# Editing a minibinder against a bacterial mRNA interferase

The target was an mRNA interferase from a Gammaproteobacteria bacterium.

Target sequence: MVENAISQQLDYGGIYLVRFDPAKGAEVGKQRPAIVLQSSSMLKAGVPTVLVCPLTSQMRPELEIIRVEIPSRDSLAQCSYAMVEHIRSISVRRITHRKLAQISQTEHSQLRDKVLIVMGFDV

Starting binder: MKKFSTELFEKLIEMGENVIENAEKKGGSPATKDQVLKGIAAMILAIDSFDDESDREELKELVKKLQKALEKHYDFDDFDDD

Folding the sequences together gives this model.
């Protein structure tokens, strides 16, 4: 099954190039880096959909509390910002095999804390 | 690694249970799809920050319940027409 094969190649916390379907008529699907936020055990079992956190290269200092800075590295060519407010579930078919980078433990903790803050927790 | 308190654990469990309860209640203040997705993300990201194995297992079970609630009460296939 194609979905199982795609899912099983994904790493938790991996940053992949993702095709976001421009259902609004763009001729080439928008491709944007995104962090995979699905547990390794579920990825290995094979899942048709995964949670992702998309990145932007646009620095918005006024949005710092809901952004996590991901410095350029590996195949992620630009300093990028994880957009906590745009976490979404997507079909694994939208995720290319092209892994760009992996979030660090520090970046993972920042993402965790900022999602908790958005949900109203003190962290 | 930041160690998370029992108080935060209990609040996170309460949030998840409230999200499920609100999703099943039609006419109250139901959780939005966005709130469910962020709740799932918060729990997945926080699981390994709790030291107690039984707490981690309880969070894992709650994530499964939230994912079932999302599938049951919200259209999950925004990108599935392709």
């Amino acid at each position: 099954m194609v979905e199982n094969a795609i899912s099983q190649q994904l790493d938790y916390g991996g940053i992949y190039l993702v095709r976001f379907d421009p259902a609004k008529g763009a001729e080439v699907g928008k491709q944007r880096p995104a962090i995979v936020l699905q547990s390794s055990s579920m990825l290995k079992a094979g899942v048709p959909t995964v949670l992702v956190c998309p990145l932007t290269s646009q620095m918005r200092p006024e949005l710092e509390i809901i952004r996590v800075e991901i410095p350029s590295r590996d195949s992620l060519a630009q300093c990028s910002y994880a957009m906590v407010e745009h976490i979404r579930s997507i079909s694994v078919r939208r995720i290319t095999h092209r892994k760009l980078a992996q979030i660090s433990q520090t970046e993972h903790s920042q993402l965790r804390d900022k999602v908790l803050i958005v949900m109203g927790f003190d962290v | 690694m930041k160690k998370f308190s029992t108080e935060l654990f209990e609040k996170l469990i309460e949030m998840g249970e409230n999200v499920i309860e609100n999703a099943e209640k039609k006419g109250g203040s139901p959780a939005t799809k966005d709130q469910v997705l962020k709740g799932i993300a918060a729990m997945i990201l926080a699981i390994d920050s709790f030291d107690d194995e039984s707490d981690r297992e309880e969070l894992k079970e709650l994530v499964k319940k939230l994912q079932k609630a999302l599938e049951k009460h919200y259209d999950f296939d925004d990108f599935d027409d392709d």

All structures here were modelled, and every effect on binding is a prediction drawn from them, not a measurement.

## Glutamine 35 to serine and lysine 38 to valine

This mutant was predicted to bind about as well as the parent, the starting design, which was retained. In the second helix, Lys38 had hydrogen-bonded to the backbone of target Glu85 and touched Val118 and Met119. Valine kept only Met119, suggesting that the bond was dispensable. Position 35 grazed Met119 either way.

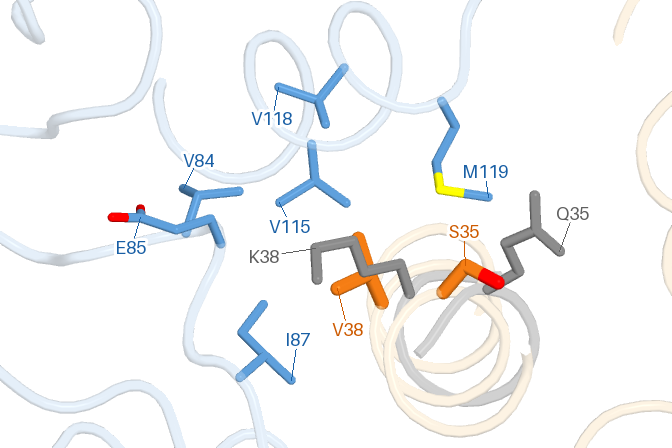
Lysine 38 to valine and glutamine 35 to serine near target Glu85, Val118 and Met119, with old side chains gray, new ones orange and target residues blue. Here and below, any dashes link polar atoms that lie close in one sampled model; a bond that most other predictions lack is treated as absent in the text.

## Phenylalanine 4 to tryptophan, alanine 42 to valine and alanine 46 to lysine

These edits were expected to lower affinity sharply, and no reliable complex emerged. The parent's Phe4 and Ala46 both lay against target Arg112, where lysine may have added crowding and charge repulsion, though all three edits increased bulk.

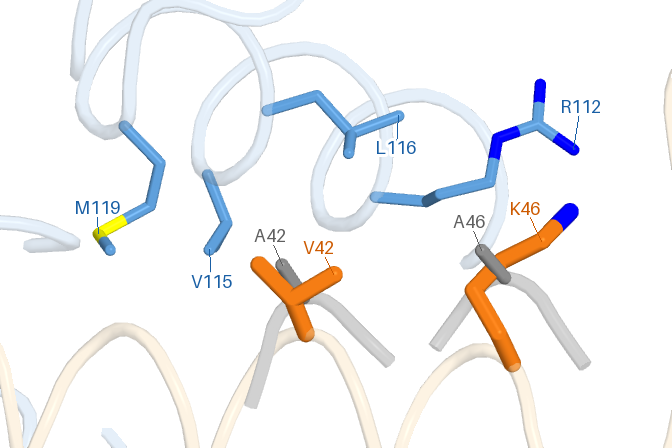
Alanine 42 to valine and alanine 46 to lysine near target Arg112, Val115 and Leu116.

## Alanine 42 to serine and leucine 45 to phenylalanine

Following these edits, predicted binding was far worse than the parent's. Phe45 met the same target residues as leucine (Leu37, His108, Leu111, Arg112 and Val115), and Ser42 pressed on target Leu116. However, the binder shifted and its Ala46 left target Arg112, perhaps because the ring outgrew the pocket.

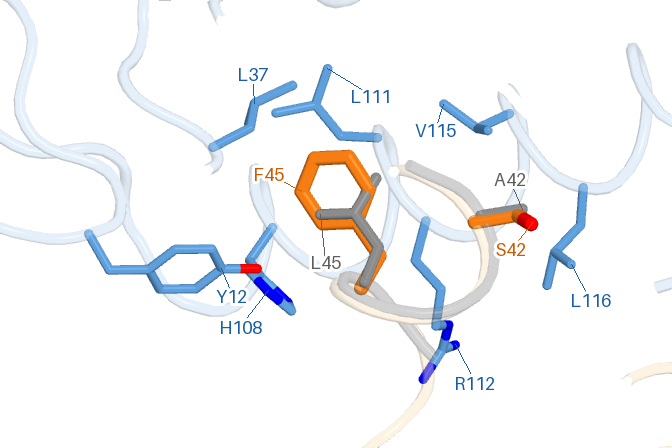
Leucine 45 to phenylalanine and alanine 42 to serine beside target Leu37, Leu111, Val115 and Leu116.

## Methionine 15 to lysine, alanine 41 to glutamate and leucine 45 to lysine

The mutant was a much weaker predicted binder than the parent, with no dependable placement. Met15 had covered target Met119 and Phe121, Ala41 had met Ile87, and Leu45 had filled its largely nonpolar pocket. Burying charges at such sites was probably costly.

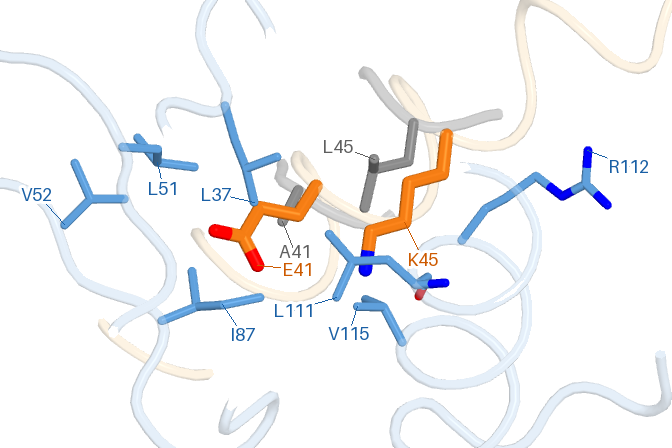
Leucine 45 to lysine and alanine 41 to glutamate, overlaid on the parent's pose near target Ile87, Leu111 and Val115.

## Leucine 8 to glycine, leucine 12 to valine and aspartate 82 to lysine

This combination was expected to reduce affinity greatly. In the first helix, Val12 still reached target Phe121, but Gly8 nearly lost it, and glycine also tends to destabilize helices. At the tail, Lys82 gave up aspartate's salt bridge to target Arg94.

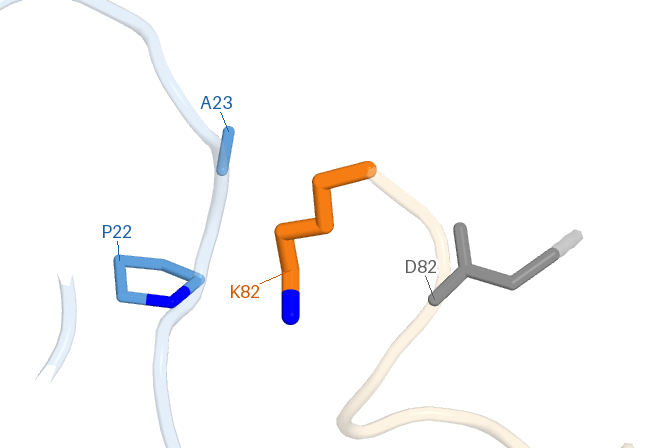
Aspartate 82 to lysine near target Pro22 and Ala23, with the parent overlaid on the new pose.

## Phenylalanine 4 to tyrosine and aspartate 82 to phenylalanine

The target was predicted to be bound about as well as by the parent, which stayed. Tyr4 preserved the packing on target Arg112 and Leu116 and added hydrogen bonds to Arg112 and Asp113. Phe82 traded the Arg94 salt bridge for a target patch including Phe20, Met83 and His86, while binder Asp78 paired with target Arg88. The tail apparently had alternative ways to settle.

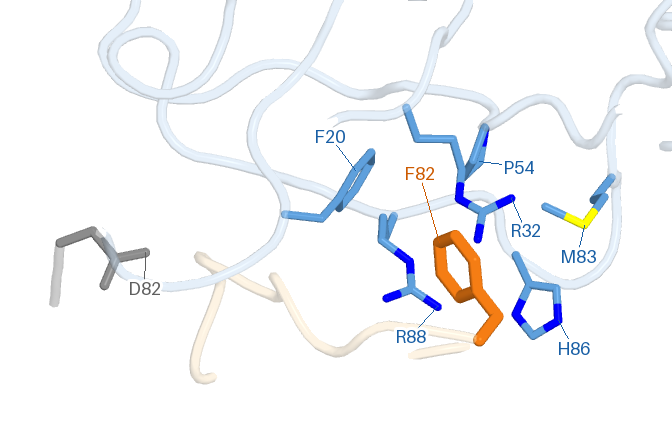
Aspartate 82 to phenylalanine among target Phe20, Met83, His86 and Arg88, with the parent overlaid on the new pose.

## Lysine 11 to phenylalanine and alanine 41 to arginine

Set against the parent, this mutant was a far weaker predicted binder and could not be confidently placed. Lys11 had rested on target Phe121, a plausible partner for another ring. The likelier problem was a long, charged arginine where little Ala41 had met target Ile87.

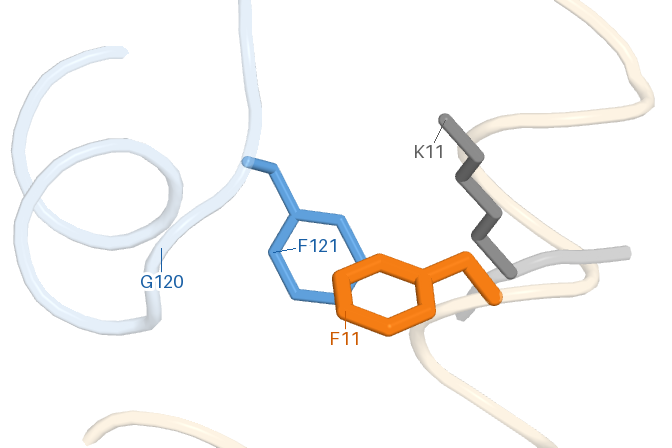
Lysine 11 to phenylalanine, overlaid on the parent's pose beside target Gly120 and Phe121.

## Leucine 12 to arginine, leucine 37 to isoleucine and phenylalanine 79 to lysine

These edits were expected to cut affinity severely. Ile37 sat more closely on target Leu51 and Ile87, but binder Arg12 and Leu8 both lost target Phe121. Lys79 abandoned the ring's contacts with target Arg88, Ile90 and Arg94, possibly repelled by the arginines.

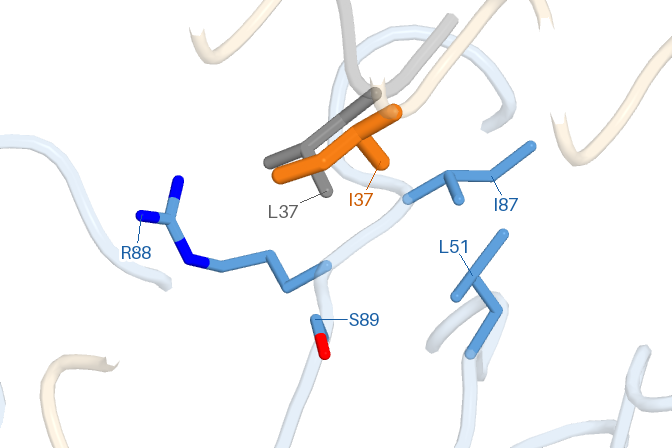
Leucine 37 to isoleucine near target Leu51, Ile87, Arg88 and Ser89.

## Leucine 37 to alanine, leucine 45 to glutamate and serine 49 to alanine

With these edits, predicted binding fell far below the parent's, and the model found no credible arrangement. Binder Leu37 had made only glancing contacts, and alanine could not reproduce Ser49's hydrogen bond to target Arg112. The chief suspect was the charge introduced into Leu45's pocket.

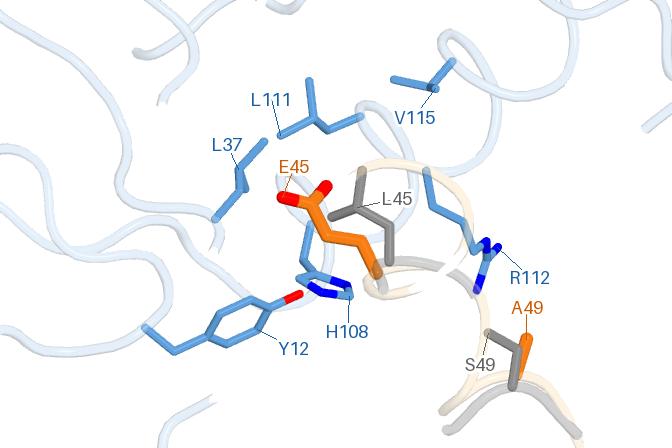
Leucine 45 to glutamate and serine 49 to alanine, overlaid on the parent's pose near target Leu111, Arg112 and Val115.

## Aspartate 34 to arginine and serine 49 to tyrosine

This mutant was predicted to be a much poorer binder than the parent and lacked a trustworthy pose. Asp34 had no stable target partner, whereas Ser49 had sat close against target Arg112. Tyrosine may have been too large there, although the charge reversal could also have mattered.

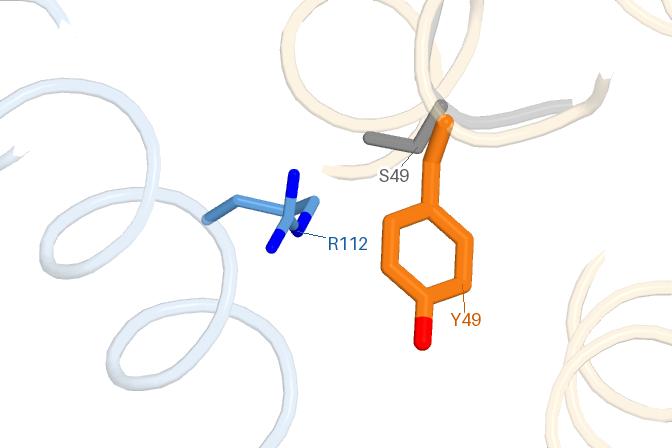
Serine 49 to tyrosine beside target Arg112.

## Lysine 2 to tryptophan, lysine 38 to tryptophan and isoleucine 44 to phenylalanine

These edits were expected to lower affinity greatly. Unlike lysine, Trp2 reached target Asp113, Leu116 and Phe121. Trp38 added target Ile87 and moved its hydrogen bond from Glu85 to the Val84 backbone. Phe44 exchanged packing on target Tyr12 for a backbone hydrogen bond, and touched Gln38, Ser39 and Met42. These richer contacts did not explain the loss.

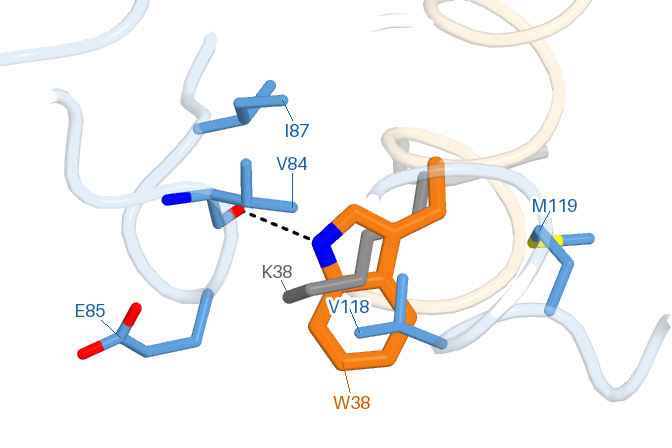
Lysine 38 to tryptophan among target Val84, Glu85, Ile87, Val118 and Met119.

## Phenylalanine 4 to arginine and alanine 46 to lysine

Following this pair, the target was predicted to be bound far less well, with no reliable complex. Both edits put positive charge where nonpolar side chains had touched target Arg112, making repulsion a plausible cause.

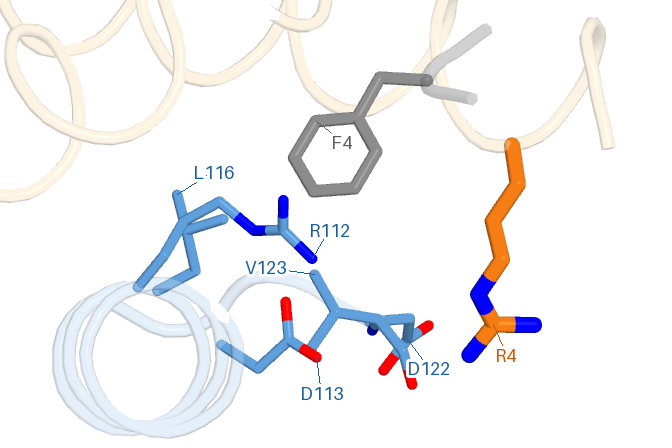
Phenylalanine 4 to arginine, overlaid on the parent's pose near target Arg112, Asp113 and Leu116.

## Lysine 38 to leucine and glutamate 71 to histidine

This mutant was a stronger predicted binder and became the parent. Leu38 dropped lysine's bond to target Glu85 but stayed on Met119, a good match for a nonpolar residue that favors helices. In the third helix, His71 brushed target Thr49, where glutamate had made no lasting contact. Binder Asp80 also gained a salt bridge to target Arg94. Neither edit could be credited alone.

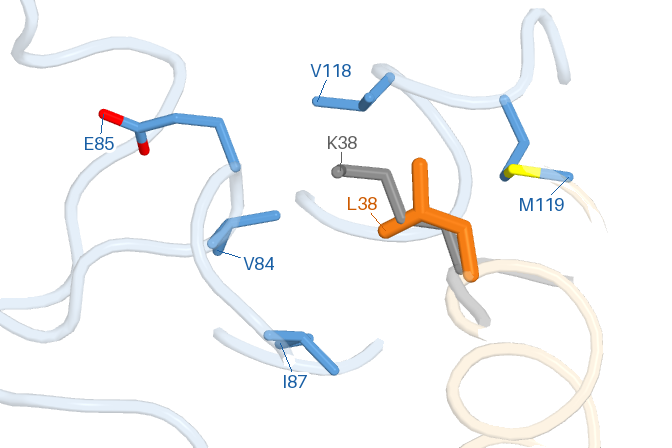
Lysine 38 to leucine near target Glu85, Ile87, Val118 and Met119.

## Leucine 37 to asparagine and alanine 46 to serine

These edits were expected to leave affinity about intact and were not carried forward. Leucine had lain on target Arg88 and Ser89, while Asn37 hydrogen-bonded to Ser89 and touched Leu51 and Arg88. Possibly offsetting this, Ser46 loosened from target Arg112 and binder Asp80 lost its salt bridge.

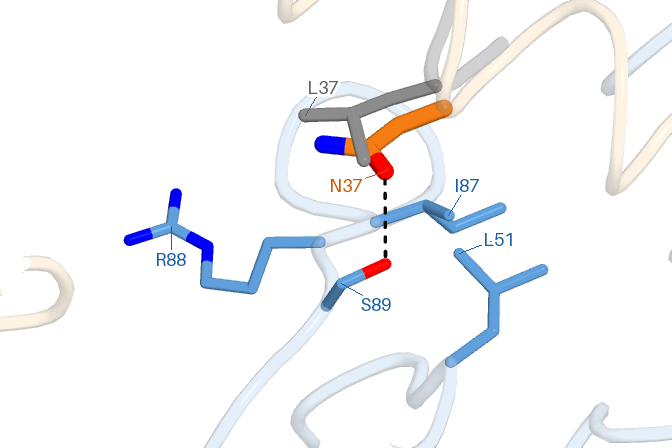
Leucine 37 to asparagine beside target Leu51, Arg88 and Ser89.

## Lysine 11 to glutamate, leucine 37 to asparagine and aspartate 77 to glutamate

Predicted binding matched the parent's, and the parent was kept. Glu11 lay on target Phe121 as lysine had, suggesting that the sign of the charge mattered little. Asn37 again bonded to target Ser89, and binder His71 to target Thr49. Glu77 lost a faint touch on target Ser91, and binder Asp80 lost its salt bridge.

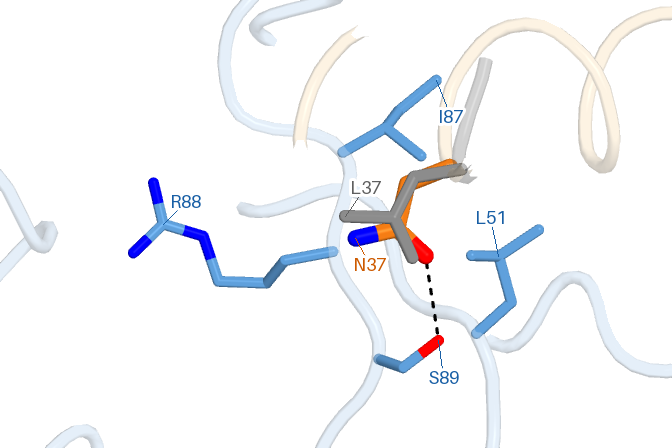
Leucine 37 to asparagine near target Leu51, Ile87, Arg88 and Ser89.

## Lysine 11 to tyrosine, alanine 42 to asparagine and glutamine 67 to arginine

The mutant was a far weaker predicted binder than the parent, without a convincing placement. Ala42 had skimmed target Val115, Leu116 and Met119, a nonpolar surface probably ill suited to asparagine. Tyr11, replacing a contact with target Phe121, or Arg67, replacing light touches on target Gln38 and Met42, could also have contributed.

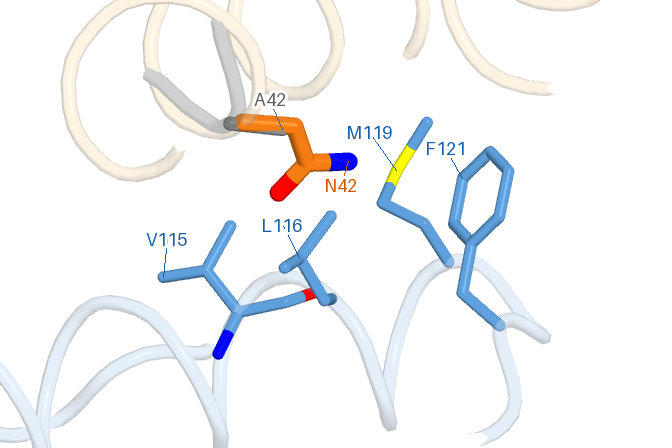
Alanine 42 to asparagine, overlaid on the parent's pose near target Val115, Leu116 and Met119.

## Phenylalanine 4 to tryptophan and phenylalanine 79 to tyrosine

This pair was expected to lower affinity. Trp4 left target Arg112 and Leu116 for Val123, perhaps too bulky for the original site. Tyr79 gained a hydrogen bond to target Arg88 but lost Ile90 and the backbone bond to Arg94. The salt bridge from binder Asp80 also disappeared.

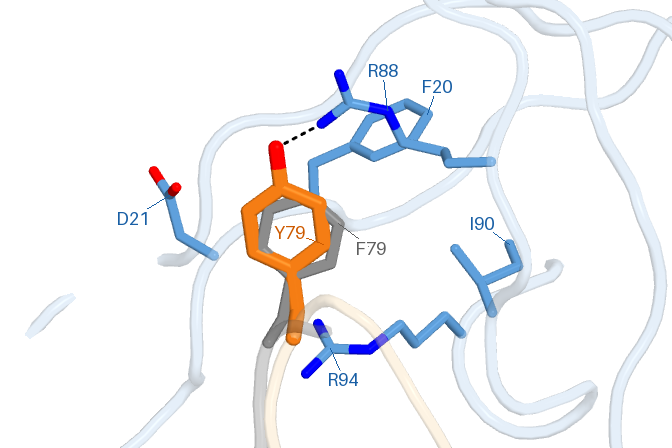
Phenylalanine 79 to tyrosine among target Phe20, Arg88, Ile90 and Arg94.

## Methionine 1 to serine, leucine 37 to asparagine and glycine 39 to alanine

Following these edits, the target was predicted to be bound better, and the mutant became the parent. Asn37 bonded to target Ser89 and binder His71 to target Thr49, but both bonds had appeared before without a net gain. Ser1 largely withdrew from target Gln105. Ala39 grazed target Met119 as glycine had and may have steadied the second helix, though it was never tested alone.

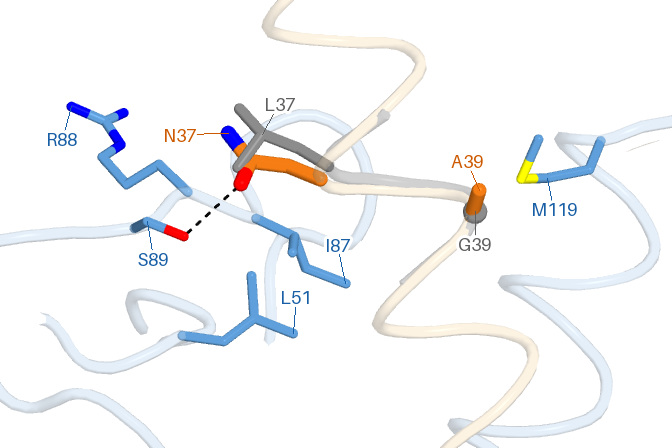
Leucine 37 to asparagine and glycine 39 to alanine near target Leu51, Ser89 and Met119.

## Glutamine 35 to asparagine and alanine 46 to serine

This mutant was predicted to be an equivalent binder and did not replace the parent. Position 35 still only skimmed target Met119. Ser46 again eased away from target Arg112, while binder Phe76 picked up target Pro48. Both small polar residues seemed tolerated.

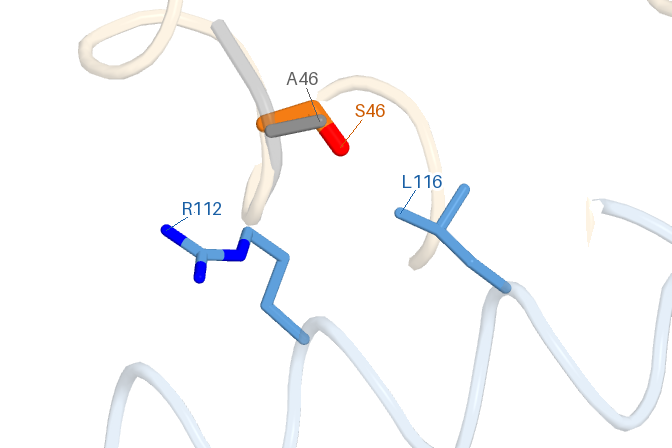
Alanine 46 to serine beside target Arg112 and Leu116.

## The final design and what the predictions favor

The best design carried methionine 1 to serine, leucine 37 to asparagine, lysine 38 to leucine, glycine 39 to alanine and glutamate 71 to histidine. It had a confidently modelled interface and was predicted to bind better than the starting design.

Final binder: SKKFSTELFEKLIEMGENVIENAEKKGGSPATKDQVNLAIAAMILAIDSFDDESDREELKELVKKLQKALHKHYDFDDFDDD

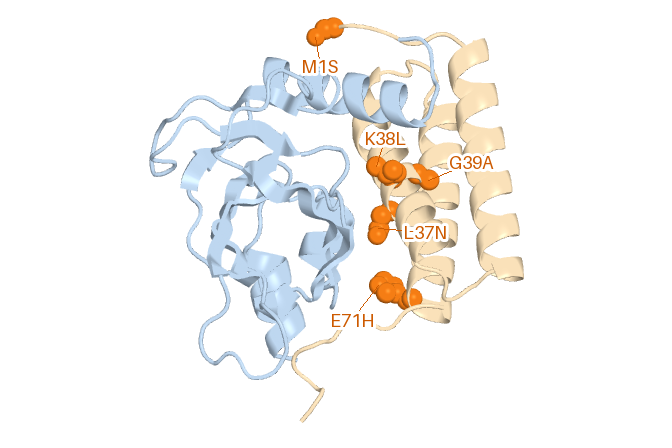
The final complex, with the target pale blue, the binder pale orange and side chains that differ from the start as orange spheres.

Because edits always came in groups, preferences at single positions remain inferences. The predictions favor a nonpolar core on the binder's second helix: Leu45 in the pocket around target Leu111 and Val115, Ala41 against target Ile87, Leu38 on target Met119, and Ile40 and Ile44 on target Leu51 and Tyr12. They also favor keeping Leu8, Leu12 and Met15 around target Phe121.

Near target Arg112, they favor phenylalanine or tyrosine at binder position 4, alanine or serine at 46, and serine at 49. Binder Asn37 and His71 suit the polar edge at target Ser89 and Thr49, while Phe79 and an acidic tail complement target Arg94.

The changes to avoid are buried charges, added positive charge near the target's arginines, and larger side chains at binder positions 41, 42, 45 and 49. Extra contacts alone did not ensure better predicted binding.